# Design review: a nanobody against COQ4

Target, the mitochondrial ubiquinone biosynthesis protein COQ4 homolog from Rhabditida (possibly a single domain): MIAAMSEVTVLPSILKKIHSRMENDVEGRVILSKKPRVNESTVDRNYLRSLPDGTFGREYERFLEKLKTSPDNRPPVKYIDDLDLLYVMQRYRETHDFTHTILEMKPNMLGEVTVKYFEAIQLGLPMCISAAIFGGARLGPKHRQLFTTYYLPWIVETAIKCRLFIALDWESRFHLPISDIQKELGFQPFSLDK

Starting nanobody, 116 residues: QVQLVESGGGLVQPRGSLRLSCAASGFTISEYTMSWYRQAPGKEREMVSTIIVYTDYTNYSDSVKGRFTISRDNAKNTVYLHMNSLKPEDTAVYYCNAARRRPTPWGQGTQVTVSS

Predicted complex (target, then binder):
């Protein structure tokens, strides 16, 4: 209840900050102008399936197939009348699985918590912050130790240092290797080699 | 309506140079990712180079790094592939493509033949 009331009062201001950061990014301006959508009708999975192993598009398609799912289609938040801010929320929701794919985080509890921390730091969205905290609290002792020791330090550094993910024209990069996109974004992939 | 026309191919000796051109019509390249691919006889089409035009980010396959350079001219709505230190294994039909969500249809391409 407190979190829901906080979302009503602070969410538009947070979305405005994200929108401003996107406007200051060359690709972000294109995304905000064209307002591309990511869903079953806009994603050509046959094309993605045809791409070489290790490309962003091929691995994203594998992620979708493994989950037997489609992009998030929850309805927009009704109390946001500004179409640009509504689109920012939609873009966040629709690119969440891209974030999993590029960070190489599996769609399990540990991976989801890690991605939520990343999104909470990059975006500041209340629902991301809540999911990160409560998701972390639900980890079992072994997973919590792995998370706090290895994943958390890496994801905090990564989220601070790398480019703003929501501003990226992801759909134009499906044919590129994940490793090249990671280099472009300015982060090192996760490794348990510590 | 959307069209990409490749040109500039030909027969060249090893360690020679060529410049391929990709002229776009029906859209403005400045908002797109433009890529060069090649296909040798009996092989699958492979990516050679990519430019994200509005950021000038470039990417090259390992086989051409250091030898090929992709560039653009927004005023002519054209992308180039500058190929240096050519080798016989570079012999292929070269295609350009624009991508946002899926590639444009493949055109005729331009033949590059490096004599052995």
């Amino acid at each position: 209840m407190i979190a829901a009331m906080s979302e009503v009062t602070v969410l538009p201001s947070i979305l405005k900050k994200i929108h401003s950061r996107m406007e200051n990014d060359v690709e972000g301006r294109v995304i905000l102008s064209k307002k591309p959508r990511v869903n079953e009708s806009t994603v050509d999975r046959n094309y993605l399936r045809s791409l070489p192993d290790g490309t962003f598009g091929r691995e994203y398609e594998r992620f979708l197939e493994k989950l037997k799912t489609s992009p998030d289609n929850r309805p927009p938040v009704k109390y946001i009348d500004d179409l640009d801010l509504l689109y920012v929320m939609q873009r966040y929701r629709e690119t969440h699985d891209f974030t999993h794919t590029i960070l190489e985080m599996k769609p399990n509890m540990l991976g989801e918590v890690t991605v939520k921390y990343f999104e909470a730091i990059q975006l500041g969205l209340p629902m991301c912050i809540s999911a990160a905290i409560f998701g972390g609290a639900r980890l079992g002792p072994k997973h919590r130790q792995l998370f706090t020791t290895y994943y958390l330090p890496w994801i905090v550094e990564t989220a601070i240092k790398c480019r703003l993910f929501i501003a990226l024209d992801w759909e134009s990069r499906f044919h590129l290797p994940i490793s090249d996109i990671q280099k472009e974004l300015g982060f090192q992939p996760f490794s348990l080699d510590k | 309506q959307v069209q990409l026309v490749e040109s500039g191919g030909g027969l060249v000796q090893p360690r020679g140079s060529l410049r391929l051109s990709c002229a776009a019509s029906g859209f403005t390249i400045s908002e797109y990712t433009m890529s060069w691919y090649r296909q040798a006889p009996g092989k699958e089409r492979e990516m050679v180079s990519t430019i994200i035009v509005y950021t000038d980010y470039t990417n090259y396959s390992d086989s051409v790094k250091g030898r090929f350079t992709i560039s653009r001219d927004n005023a002519k709505n054209t992308v180039y592939l500058h190929m240096n230190s050519l080798k016989p294994e570079d012999t292929a039909v070269y295609y350009c493509n624009a991508a946002r969500r899926r590639p444009t249809p493949w055109g005729q391409g331009t033949q590059v033949t490096v004599s052995s």

The target site combined helical residues, including E27, K34, Y47, E171, S172 and E184, with loop residues, including R37, T42, D44, D169 and R173 to L176. Numbering runs sequentially along each chain rather than by an antibody scheme. All structures and outcomes were computed, and none was measured. Each candidate was built from and compared with the parent, the best design up to that point.

## 1. Y54->F

In the binder's CDR2, Y54 hydrogen-bonded to target D169. Basically, Y54->F pushed predicted binding sharply downward. The candidate could not be placed reliably on the target. Phenylalanine keeps the ring but lacks the hydroxyl, so that polar group probably mattered in this parent.

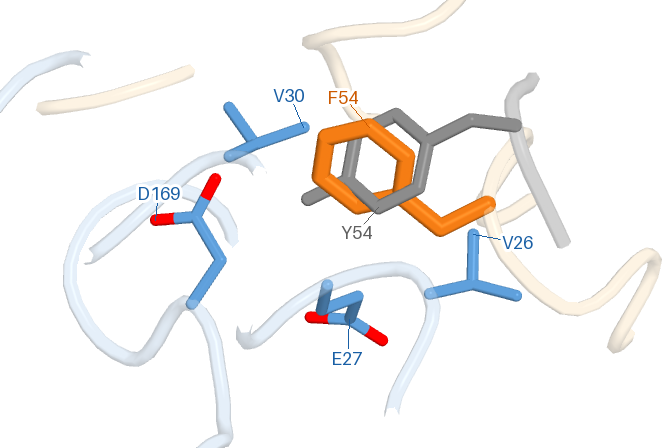
Y54->F near target E27, V30 and D169, with the old side chain gray, the new one orange and target residues blue. The close-ups each come from a single predicted structure, whose polar contacts are dashed; the discussion ignores those that don't recur across predictions.

## 2. R101->G

R101, in CDR3, formed a salt bridge with target E171 and hydrogen bonds with T42 and the R37 backbone. Under R101->G, predicted affinity went down. No dependable binding geometry emerged, plausibly because glycine has no side chain to span those partners.

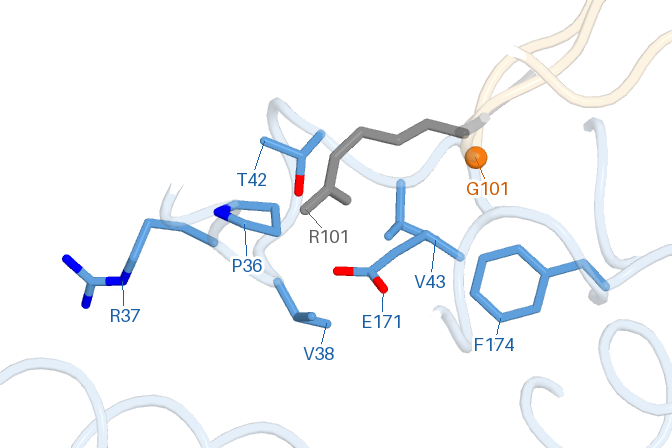
R101->G near target R37, T42 and E171.

## 3. I52->E

I52, in CDR2, rested against target R173. With I52->E, the predicted direction of binding was steeply downward. The modelled complex was uncertain. Although glutamate might seem a natural partner for arginine, this position probably needed nonpolar contact, and burying a charge is costly.

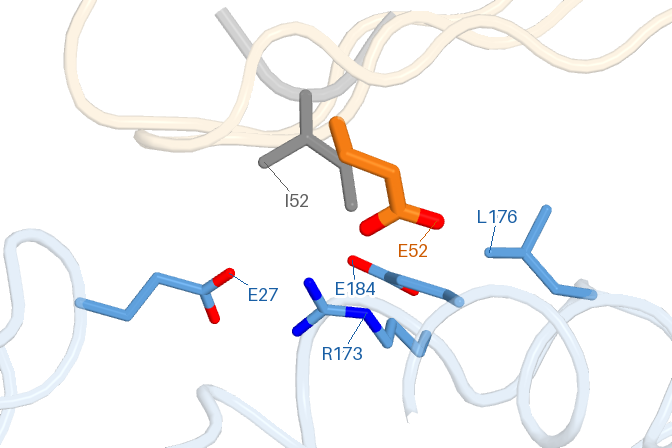
I52->E, laid onto the parent's pose, near target R173 and L176.

## 4. R101->W

This swap replaced the arginine linking target R37, T42 and E171 with a large aromatic residue. R101->W made for a worse predicted binder, with no trustworthy placement. Bulk apparently could not substitute for arginine's flexible reach and charged, hydrogen-bonding tip.

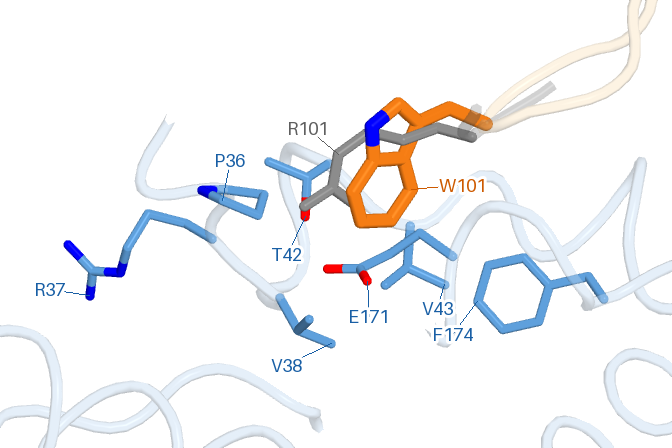
R101->W near target R37, T42 and E171.

## 5. T33->S and R100->Y

T33, in CDR1, only grazed target S172 and H175, while R100, in CDR3, formed a salt bridge with D169. Together, the swaps pushed predicted binding sharply upward, and the candidate became the parent.

S33 sat against target S172 and hydrogen-bonded to its backbone. Y100 lay along E171, and binder Y54 gained close contact with D169. A snugger fit may have outweighed the lost salt bridge, but neither swap could be credited alone.

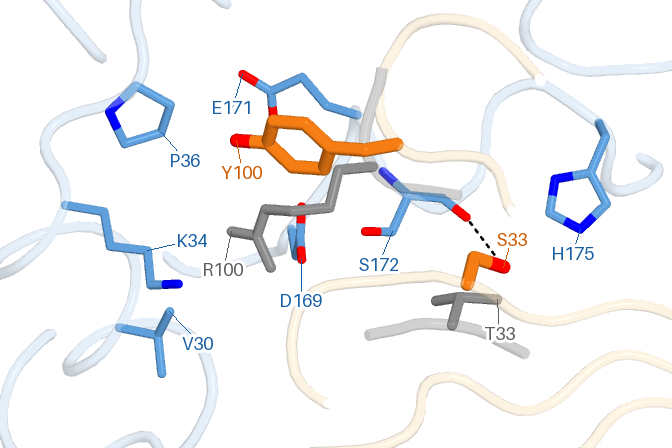
T33->S and R100->Y near target D169, E171, S172 and H175.

## 6. I52->L

Binder I52 now contacted target S172 and R173. Under I52->L, predicted affinity went up, and the swap was carried forward.

L52 kept the R173 contact. Binder framework residue M47 reached target L176, and R101 gained a backbone-to-backbone hydrogen bond with E171. However, S33 lost its packing against S172, and Y54 let go of D169, so that hydrogen bond was dispensable here. Leucine stays nonpolar but branches farther from the backbone, which may have let the interface settle differently.

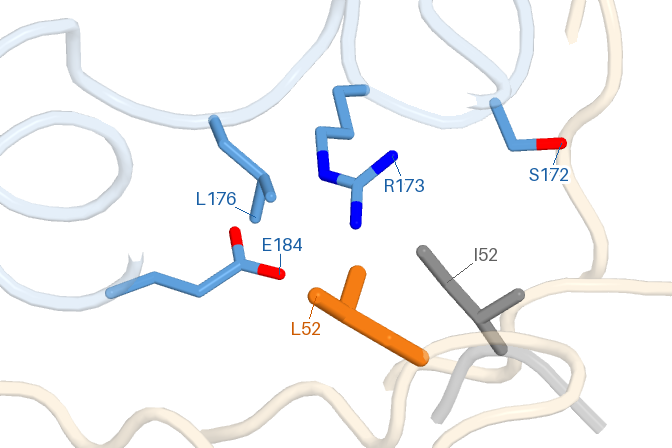
I52->L near target S172, R173 and L176.

## 7. R101->N

Binder R101 bonded to the backbones of target R37 and E171, lay against T42 and kept its E171 salt bridge. For R101->N, the predicted direction of binding was downward. N101 managed only a hydrogen bond to the T42 backbone. Asparagine is polar, but it was probably too short, and it lacked the positive charge.

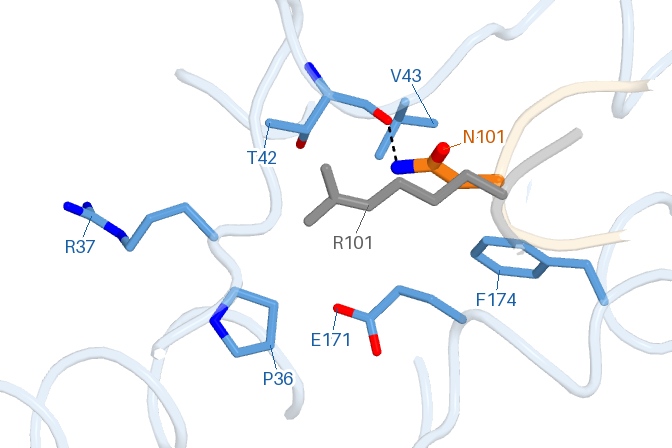
R101->N near target R37, T42 and E171.

## 8. E31->S and R102->L

E31, in CDR1, formed a salt bridge with target K34. R102, in CDR3, formed one with D44 and leaned on Y47. The pair of swaps made for a much worse predicted binder, whose position on the target was unresolved. Losing the charge pairs was a likely cause, though either swap could have done most of the damage.

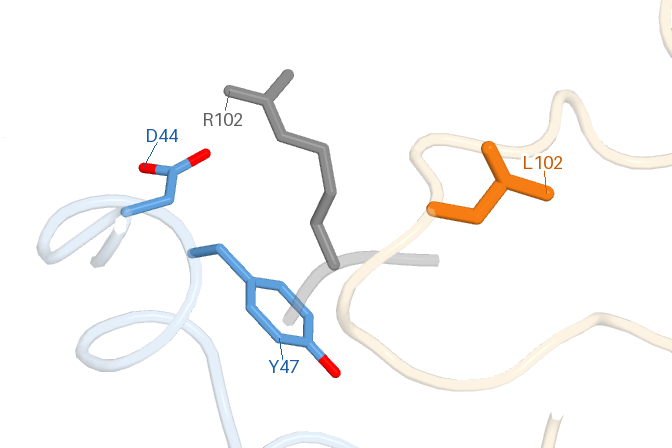
R102->L, laid onto the parent's pose, near target D44 and Y47.

## 9. A99->F

A99, in CDR3, touched target H175. Basically, A99->F pushed predicted binding upward, and this candidate took over as parent.

F99 nestled against target Y47, S172, F174 and H175. Binder M47 also reached H175, and Y54 hydrogen-bonded to K34. The ring probably filled space among aromatic neighbors that alanine had left empty.

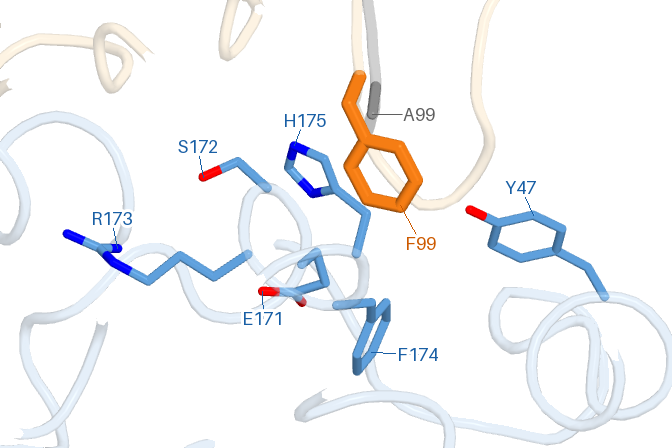
A99->F near target Y47, S172, F174 and H175.

## 10. R101->V

In this parent, R101 held the backbones of target R37 and E171 and touched T42, though its salt bridge was no longer evident. Under R101->V, predicted affinity fell steeply. V101 made no lasting target contact, the binder shifted, and Y54 lost its bond to K34. A short nonpolar side chain apparently could not anchor the loop.

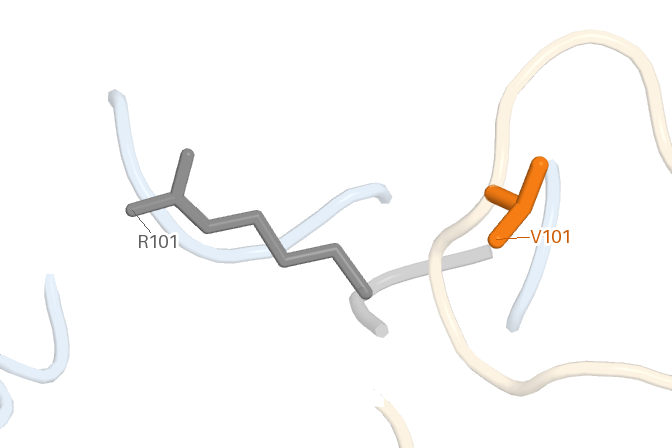
R101->V, with the parent laid onto the new pose and no target residue close enough to draw.

## 11. Y100->E and R101->S

Binder Y100 lay against target E171 and S172, while R101 spanned R37, T42 and E171. For the two swaps together, the predicted direction of binding was steeply downward.

E100 merely brushed target K34 and E171, and S101 only skimmed Y47, E171 and F174. Serine probably lacked reach, and glutamate may have been unwelcome beside acidic E171, but their effects were not separated.

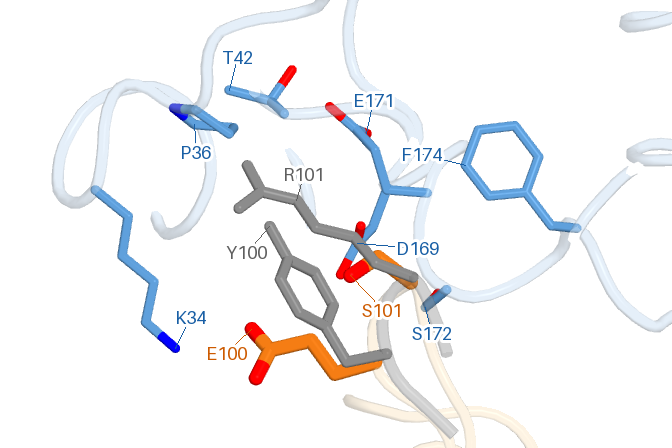
Y100->E and R101->S near target K34, T42, E171 and S172.

## 12. S33->T and Y57->L

Binder S33 sat against target S172, and Y57, in CDR2, rested on E184. These swaps made for a worse predicted binder.

T33 hydrogen-bonded to the S172 backbone and touched H175, L57 still met E184, and binder T50 lost contact with target L176. The contacts did not clearly explain the decline or show which swap caused it.

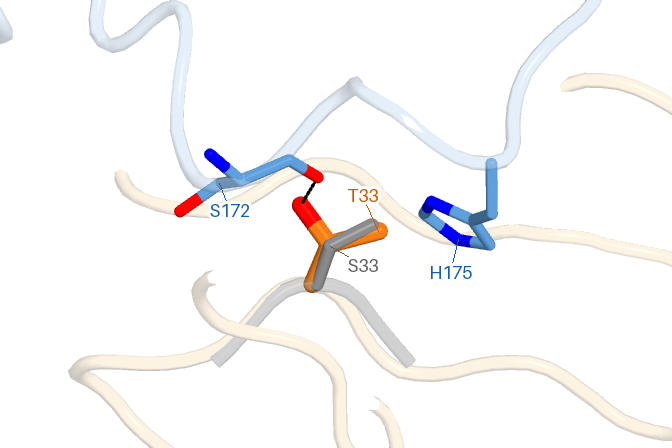
S33->T near target S172 and H175.

## 13. S33->I

Here S33, the binder's small contact with target S172, was changed alone. Basically, S33->I pushed predicted binding far downward, leaving no credible docked arrangement. Isoleucine is larger and has no hydroxyl, so it may have crowded a spot suited to a small polar residue.

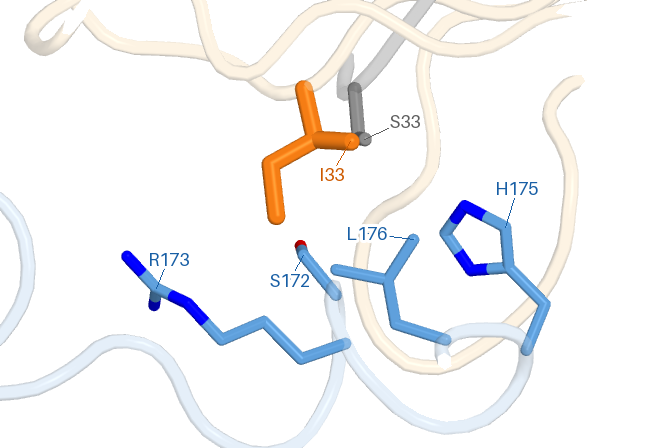
S33->I near target S172, R173 and H175.

## 14. V53->S

V53, in CDR2, made only glancing contact with target D169 and S172. Under V53->S, predicted affinity held about steady, and the parent was retained.

S53 hydrogen-bonded to both residues, and binder S33 bonded to H175, while Y54 lost contact with target E27. The new bonds may have only repaid that loss and the cost of displacing water.

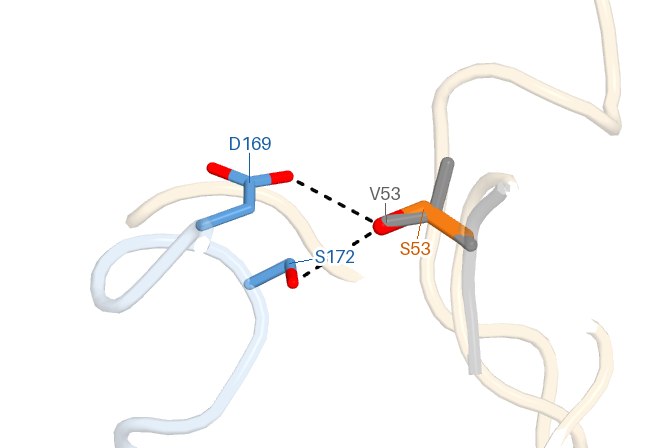
V53->S near target D169 and S172.

## 15. Y100->W

Binder Y100 lay along target E171 and S172. With Y100->W, predicted binding moved in neither direction to any real extent, and the parent stayed.

W100 kept those contacts, reached target P36 and hydrogen-bonded to D169, but binder Y54 lost its bond to K34. Gains and losses may have cancelled, and either aromatic ring seemed to fit.

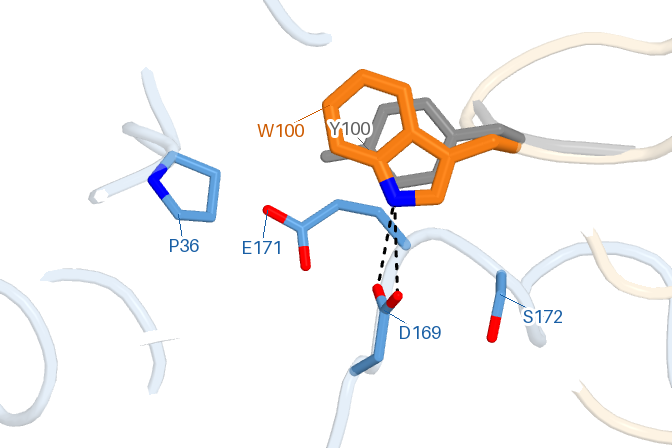
Y100->W near target P36, D169, E171 and S172.

## The best design and what the target favored

Candidate 9 was the best overall, carrying T33->S, I52->L, A99->F and R100->Y. It was predicted to bind far better than the start, with a confidently modelled interface.

Final sequence: QVQLVESGGGLVQPRGSLRLSCAASGFTISEYSMSWYRQAPGKEREMVSTILVYTDYTNYSDSVKGRFTISRDNAKNTVYLHMNSLKPEDTAVYYCNAFYRRPTPWGQGTQVTVSS

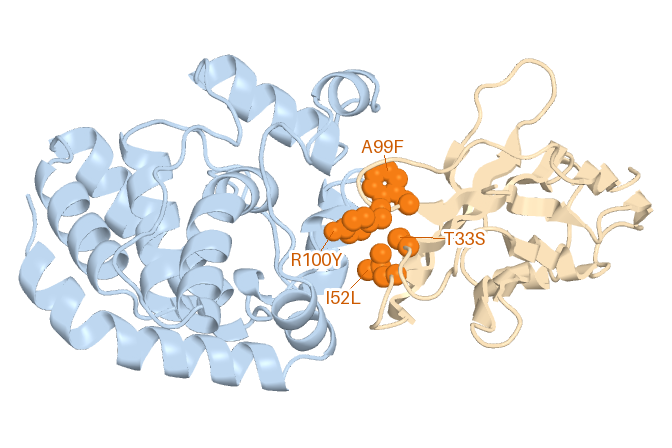
The final complex, with the target pale blue, the binder pale orange and side chains that differ from the start as orange spheres.

In CDR3, the predictions favored phenylalanine at 99, against target Y47, F174 and H175, and tyrosine or tryptophan at 100, along E171 and S172. They favored arginine at 101 most consistently: every replacement tried fared worse, probably because a long side chain with a hydrogen-bonding tip was needed to reach the R37 backbone.

Elsewhere on the binder, they favored a small polar residue at 33, nonpolar leucine at 52 against target R173, and tyrosine at 54 near E27, V30 and K34. Position 53 accepted valine or serine. The salt bridges from binder E31 to target K34 and from binder R102 to target D44 looked worth keeping, although they were only removed together.

The predictions argued against glutamate at 52, isoleucine at 33, phenylalanine at 54 and giving up R101. Extra hydrogen bonds did not guarantee a gain, and the clearest improvements from single swaps came from better-fitting nonpolar side chains.